Q: What surface of the target does this binder cover?

A: A mostly helical, largely hydrophobic patch, with a few lysines, on serine acetyltransferase from Bacillales. Nothing here is measured: structures and outcomes alike come from a prediction model.

Q: Here is the target: MMKLFKTDWKANLKNPQTIMALFTYRFGNWVYYRVKSGLIRKPLWLLYRIMDVLFVRIVASGELHAEAQIGDALHLPHGLNGIIISPKAVIGNNATIFHQVTIGGRNNLGEPVIGDRAFIGVGSKILGPVTLGNDVNIGAMSVVVKDVPDNASAVGIPARNILRDEPKPENTR

And the starting design, a 63-residue minibinder: SDDDDDEAYRNLRRWLPRLIDRLERFFLRRFGGRGSRLIRRIFRVVRAFSDHFVRFLRREFRQ

Folding the sequences together gives this model.
């Protein structure tokens, strides 16, 4: 978990609120998936739950569940403010997620699976069992309820895909 | 860069104790009186762990 957290640290420099929220998530994720001893797991899970309430839900004002599987270098330009990422969401490496974003499922219909280097604009909602490819760009305030292929943009309510002829290099935000 | 890492550490070292102080004041206002000594003792321990944690992060993430 410390290797992953170091990448989050590098991605979110100078924002201690975000750093502590992401540490809390990575710690909870490690306890959930890697700690097998019941004697050790129960105290660690209690500690995680206390930290989640304090650093994620209260201080950062977001929801980021331990069960979510998120790759390295999660970049949150405005912290977890208004971000809700549900338990079974899968997100690749180097995602950039702006504030007020919801990534979630519905009942037992499945959760979003998002590839690497996604750019998810402010206020967007990615809902249900959808697959977003690598290098996708989700427009601000968009509602994504269908798959988005690699290198595409999705914009609008409901979002519509805009395909690109060639991949763009990583941009400044 | 190493300068950005040091700034991140300094920001955390400044911010985290202030958060803990605000939490202590909240509990003293809500549950003070007979419990004031216990609350202050608990928060002394919380501060000690917090300080060790921040120093641990610095050691782990330095070069």
């Amino acid at each position: 978990m410390m290797k992953l957290f170091k990448t989050d640290w590098k991605a979110n420099l100078k924002n201690p609120q975000t750093i502590m929220a992401l540490f809390t998530y990575r710690f909870g994720n490690w306890v959930y998936y890697r700690v097998k001893s019941g004697l050790i797991r129960k105290p660690l899970w209690l500690l995680y739950r206390i930290m989640d309430v304090l650093f994620v839900r209260i201080v950062a004002s977001g929801e980021l569940h331990a069960e979510a599987q998120i790759g390295d270098a999660l970049h949150l330009p405005h912290g977890l403010n208004g971000i809700i990422i549900s338990p079974k969401a899968v997100i690749g490496n180097n995602a950039t997620i702006f504030h007020q974003v919801t990534i979630g499922g519905r009942n037992n219909l499945g959760e979003p699976v998002i590839g690497d280097r996604a750019f998810i604009g402010v206020g967007s909602k990615i809902l249900g069992p959808v697959t977003l490819g690598n290098d996708v760009n989700i427009g601000a305030m968009s509602v994504v309820v269908k798959d988005v292929p690699d290198n595409a943009s999705a914009v609008g309510i409901p979002a519509r895909n805009i395909l690109r002829d060639e991949p763009k290099p990583e941009n400044t935000r | 860069s190493d300068d950005d890492d040091d700034e991140a550490y300094r920001n955390l070292r400044r911010w985290l104790p202030r958060l803990i102080d605000r939490l202590e004041r909240f509990f003293l206002r809500r549950f003070g009186g007979r419990g004031s000594r216990l609350i202050r003792r608990i928060f002394r321990v919380v501060r000690a762990f917090s300080d060790h944690f921040v120093r641990f992060l610095r050691r782990e993430f330095r070069q």

How do they meet?

A: The binder's first helix runs from target W9, K10 and K14, past P16 and M20, to L54, F55 and V59. Its second helix lies against target residues including M2, F5, K6 and F23. Each round is compared with the best design so far.

Q: Round 1 makes the binder mutations D4Y/W15M. What happens?

A: The pair is predicted to diminish binding sharply. In the first helix, D4 forms a salt bridge with target K14, while W15 spans target P16, Q17, M20, F55 and V59. The variant cannot be placed reliably, and either the lost charge or the lost ring could be responsible. Neither mutation is kept.

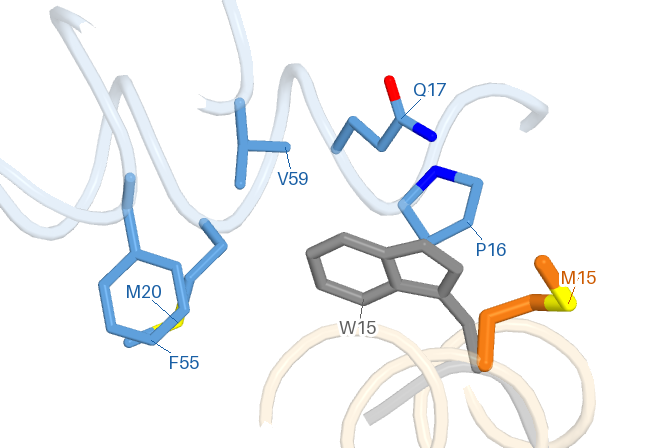
W15M beside target P16, Q17, M20, F55 and V59, with the old side chain gray, the new one orange and target residues blue. In every panel, a dashed line is a polar contact in that particular model; some don't hold up in repeat predictions, and the text doesn't count them.

Q: What about D5N/F61L in round 2?

A: Predicted binding is about the same, so the starting design stays. N5 keeps the hydrogen bond to target W9 but gives up the salt bridge to K10. Near the end of the second helix, the smaller L61 holds target K6 and W9 while losing M2 and F5.

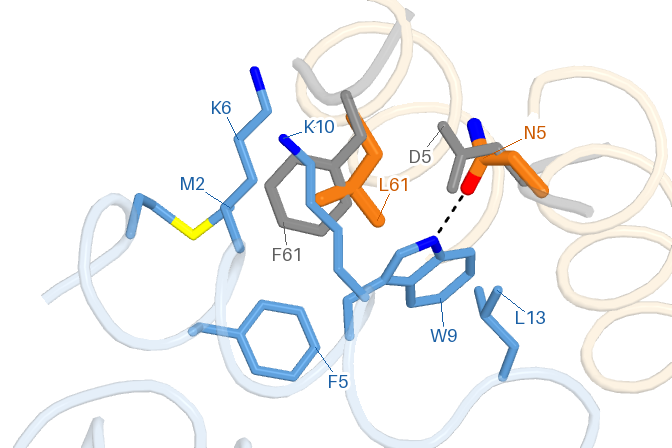
D5N/F61L with target M2, F5, K6, W9 and K10.

Q: And L23F/L57P in round 3?

A: This is expected to hurt badly and is dropped. Binder L23 rests on target L54, and binder L57 on target F5. No dependable pose emerges for the variant. Proline may disrupt the second helix, though the bulkier F23 could also contribute.

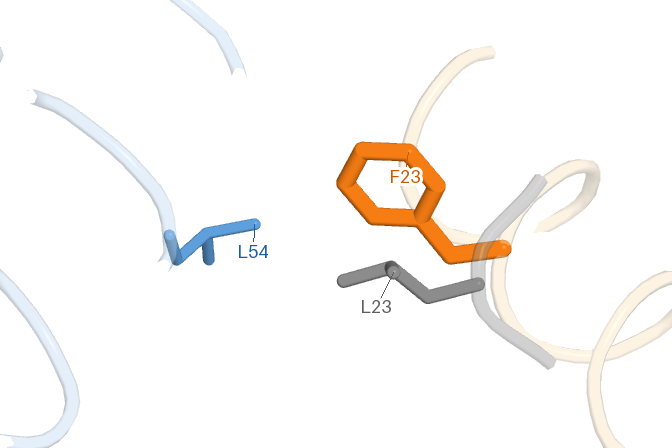
L23F overlaid on the earlier pose, beside target L54.

Q: How does round 4, D5Y/W15L, fare?

A: It is expected to reduce affinity greatly and is set aside. Tyrosine cannot reproduce the salt bridge from D5 to target K10, and leucine offers less surface than W15 around target P16 and M20. With the new pose uncertain, both explanations are only plausible.

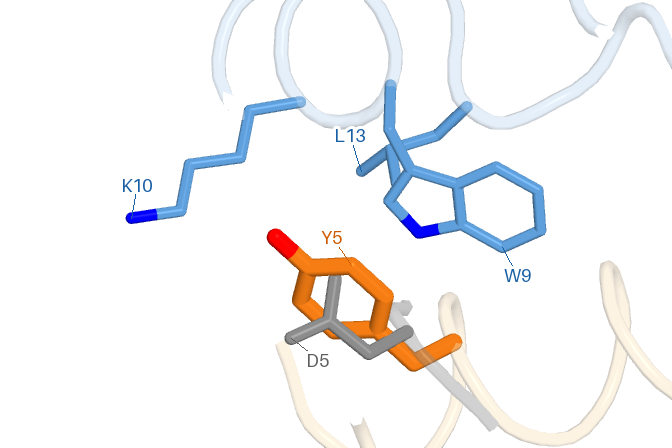
D5Y near target W9, K10 and L13.

Q: Round 5 tries G35F/F61L. What follows?

A: Little change in affinity is expected, and neither is adopted. Binder position 35 makes no lasting target contact as either residue. L61 touches target F5, K6 and W9 but loses M2, which binder E60 picks up, while the backbone of binder Q63 hydrogen-bonds to target K6. These gains may offset the loss.

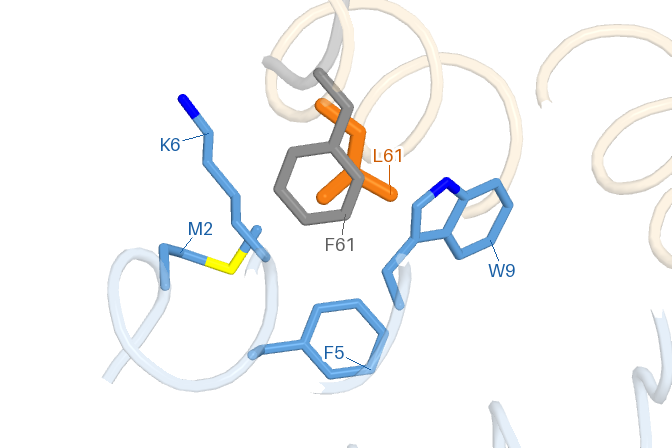
F61L among target M2, F5, K6 and W9.

Q: What does A8F/F53L do in round 6?

A: It is predicted to diminish binding severely and is discarded. The small A8 sits against target W9 and L13, where a ring may not fit. In the second helix, F53 meets target M20 and F23, which leucine may cover less well. There is no trustworthy pose to separate these ideas.

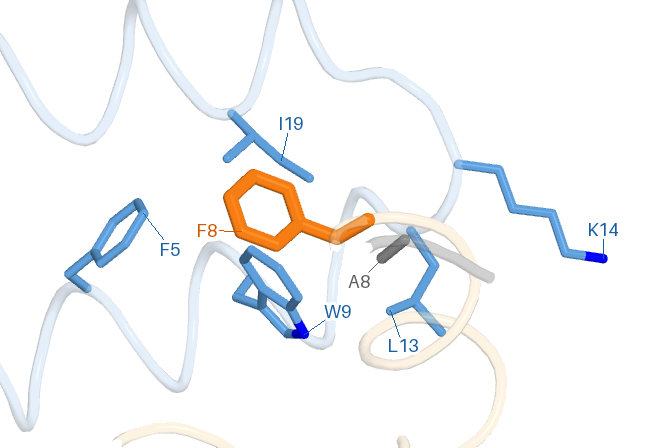
A8F overlaid on the earlier pose, near target W9, L13 and I19.

Q: And round 7, F53V/L57S?

A: Together they are expected to hurt greatly, so neither stays. Both shrink side chains facing a hydrophobic stretch, target F5, M20 and F23, and both favor a helix less. The variant's placement is unresolved, but poorer packing is a reasonable guess.

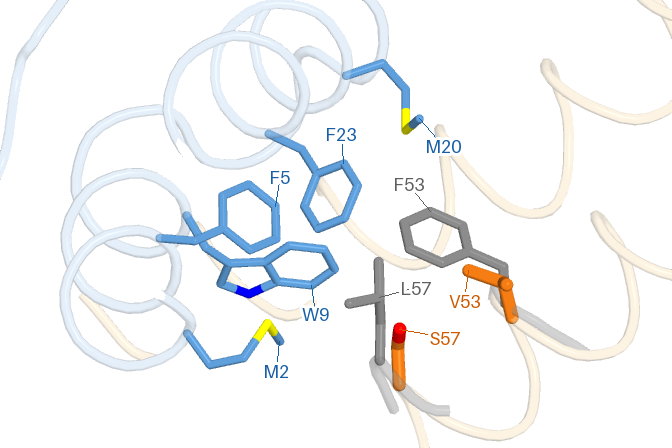
F53V/L57S overlaid on the earlier pose, with target F5, M20 and F23.

Q: Round 8 brings D4E/W15Q. What is the result?

A: The pair is expected to reduce affinity steeply and is rejected. E4 preserves the negative charge that faces target K14, whereas Q15 puts a polar amide in place of a ring touching target M20, F55 and V59. The latter seems the likelier cause, although the model settles on no pose.

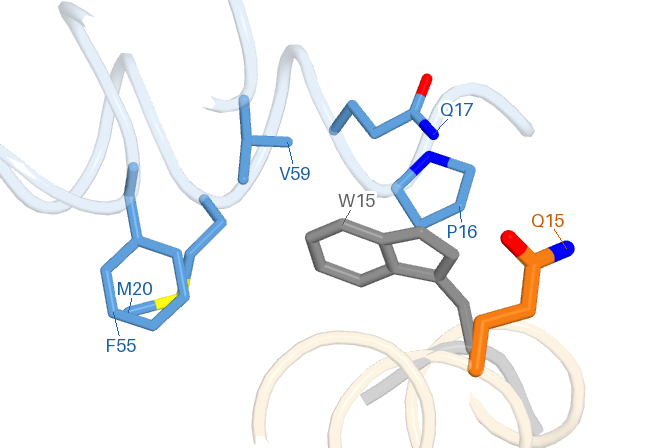
W15Q with target P16, Q17, M20, F55 and V59.

Q: What about D4E alone, in round 9?

A: It leaves predicted binding essentially unchanged and is not kept. E4 still touches target L13, but the salt bridge to target K14 goes, as does binder E7's contact with that lysine. Those links look dispensable, which points to W15Q as the trouble in round 8.

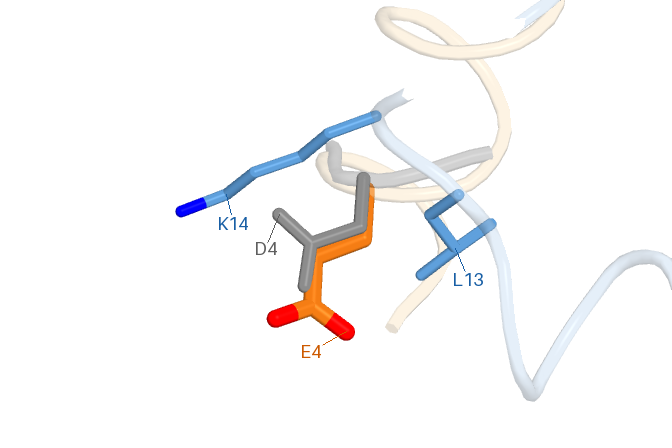
D4E beside target L13 and K14.

Q: How does D5F/E7D do in round 10?

A: It is predicted to diminish binding heavily, so the starting design remains. Phenylalanine cannot make the polar links of D5 to target W9 and K10, and aspartate shortens the side chain that reaches target K14. Without a credible pose, neither can be singled out.

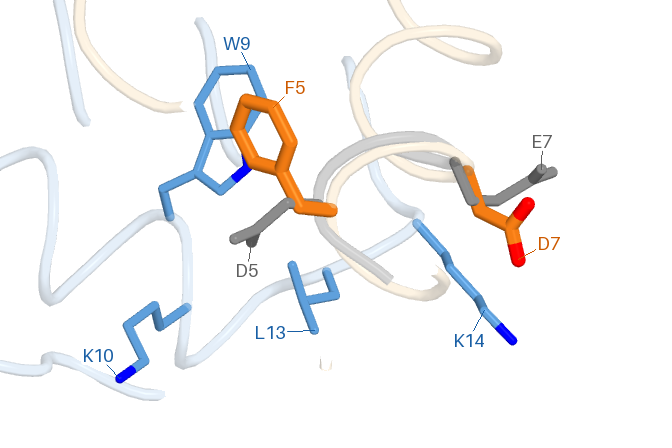
D5F/E7D near target W9, K10, L13 and K14.

Q: Round 11 is Y9F. What happens?

A: Y9F is predicted to boost binding and gives the best design so far. Either ring lies against target W9, so removing the hydroxyl may simply suit a nonpolar spot. Elsewhere, binder E60 gains contact with target M2 and a backbone hydrogen bond to K6, while binder E7, L12 and F61 ease away from target K14, P16 and M2, respectively.

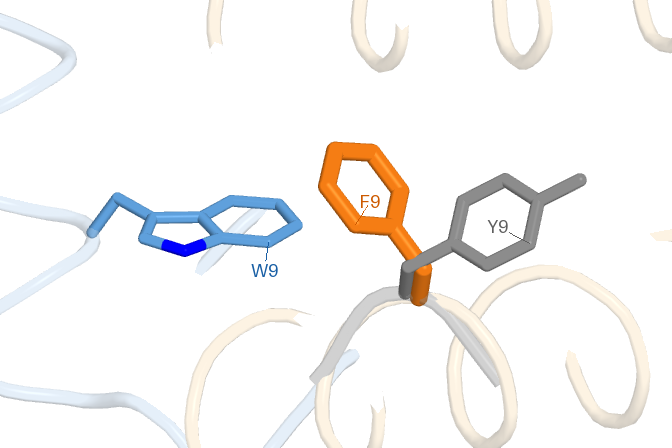
Y9F against target W9.

Q: With F9 in place, what does D5F/L23Q do in round 12?

A: It is expected to hurt severely and is dropped. It removes the carboxylate that engages target W9 and K10, and makes the binder's contact point for target L54 polar. Either could matter, and the bound arrangement is uncertain.

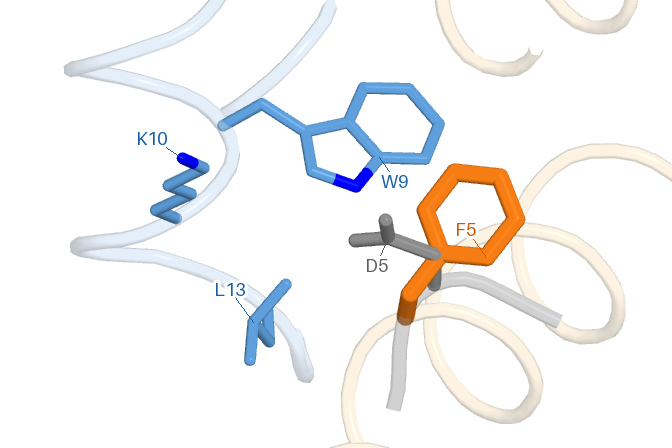
D5F near target W9, K10 and L13.

Q: And N11H/W15F in round 13?

A: This pair is expected to reduce affinity and is not carried forward. H11 touches target K14 as well as P16, and binder L19 gains target L54. F15 retains target P16, Q17, M20 and V59 but loses F55, suggesting that the smaller ring only partly replaces tryptophan, though the histidine may share the blame.

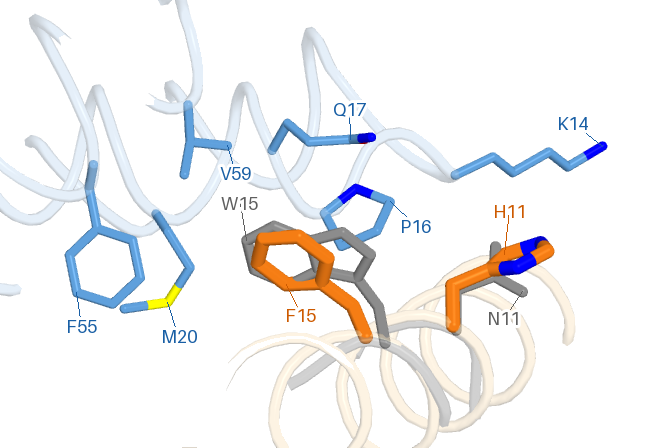
N11H/W15F with target K14, P16, Q17, M20, F55 and V59.

Q: Round 14 combines E7Q/F61L. How does it fare?

A: The combination is expected to enhance affinity, and both join Y9F in the best design so far. E7 only grazes target K14, Q7 has no stable partner, and L61 meets target F5, K6 and W9 just as F61 does. Other contacts reshuffle: binder L12 regains target P16, for example, and binder D5 loses its salt bridge to target K10. The contacts do not clearly explain the gain.

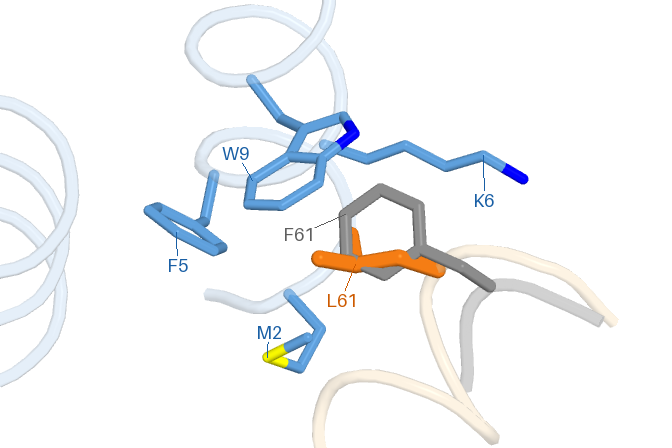
F61L beside target M2, F5, K6 and W9.

Q: What does W15Y do in round 15?

A: On its own it is predicted to diminish binding sharply, so W15 stays. Tyrosine keeps target P16 and Q17 but loses F55 and V59, and binder L19 comes off target L54. Tryptophan's larger ring system probably bridges these two parts of the target in a way that a single ring with a polar tip cannot.

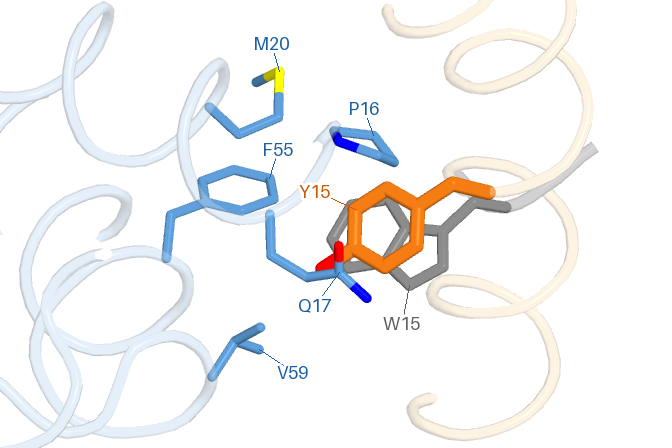
W15Y among target P16, Q17, M20, F55 and V59.

Q: And H52L in round 16?

A: It is expected neither to help nor to hurt appreciably, and is left out. This second-helix position has no persistent target contact as histidine or leucine, so the added hydrophobicity probably has nothing to act on.

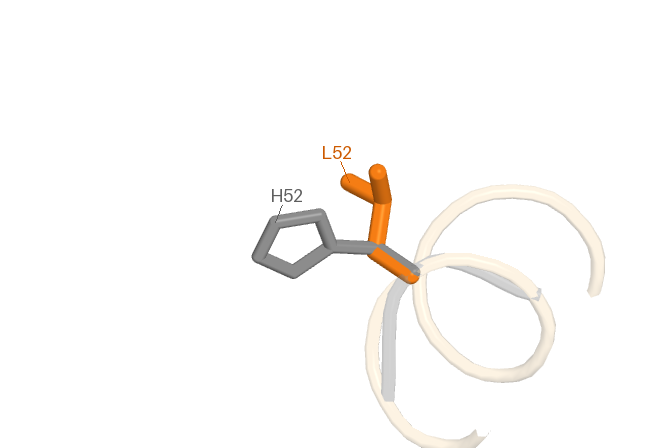
H52L, with no target residue close enough to draw.

Q: Round 17 makes L16I/L19T. What is the effect?

A: The pair is predicted to boost binding and enters the best design so far. The binder shifts: I16 meets target M20 whereas L16 meets F55, and T19 only brushes target F55 and V59, which L19 presses against along with L54. Binder W15 gains target M20, binder L12 trades that methionine for target I19, and binder A8 moves from target K14 to L13. The benefit may come from this reseating, but neither mutation can be credited alone.

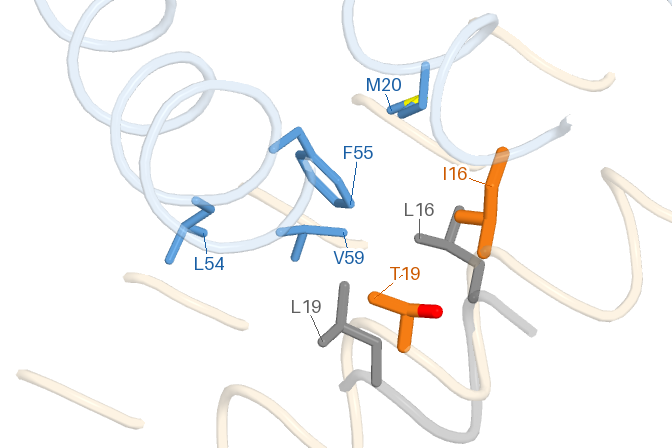
L16I/L19T with target M20, L54, F55 and V59.

Q: What about I16V in round 18?

A: Expected affinity holds about level, so I16 is retained. Valine still reaches target M20, and binder L12 now touches that methionine too, perhaps making up for the missing carbon.

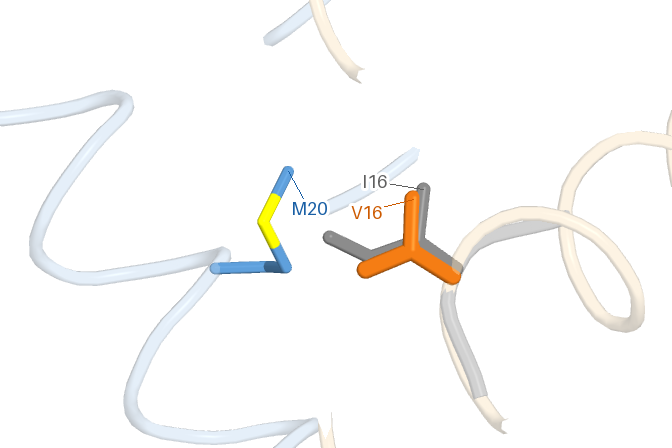
I16V beside target M20.

Q: Which design comes out best overall?

A: The one from round 17, carrying E7Q/Y9F/L16I/L19T/F61L. It is predicted to bind far better than the start, and its interface is modelled with confidence.

Its sequence is: SDDDDDQAFRNLRRWIPRTIDRLERFFLRRFGGRGSRLIRRIFRVVRAFSDHFVRFLRRELRQ

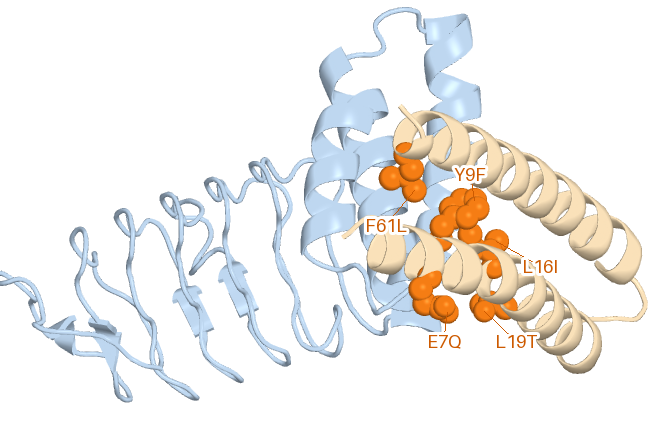
The whole final complex, with the target pale blue, the binder pale orange and the side chains that differ from the start as orange spheres.

Q: So what does this target want from a binder?

A: The predictions favor broad hydrophobic coverage, with the clearest preference being tryptophan at binder position 15, linking target P16, Q17 and M20 to F55 and V59. Every variant replacing it fares worse, including tyrosine alone. They also favor phenylalanine over tyrosine at position 9, against target W9. Binder I16 with T19, and Q7 with L61, are favored as pairs, and valine also serves at 16.

The modelled interface further uses a small binder A8 against target W9 and L13, binder L23 against target L54 and V59, and binder F53 and L57 over target F5, W9, M20 and F23. Binder F27, V46 and F49 extend the nonpolar cover around target M51 and L54, though no round tests them. Binder D5 and E60 pair with target K10 and K6, but neutral asparagine appears tolerable at 5.

On the evidence of paired mutations only, the predictions argue against aromatic rings at binder positions 5 and 8, phenylalanine or glutamine at 23, smaller side chains at 53, and proline or serine at 57. They show no reward for adding hydrophobic side chains at 35 or 52, which make no steady contact with the target.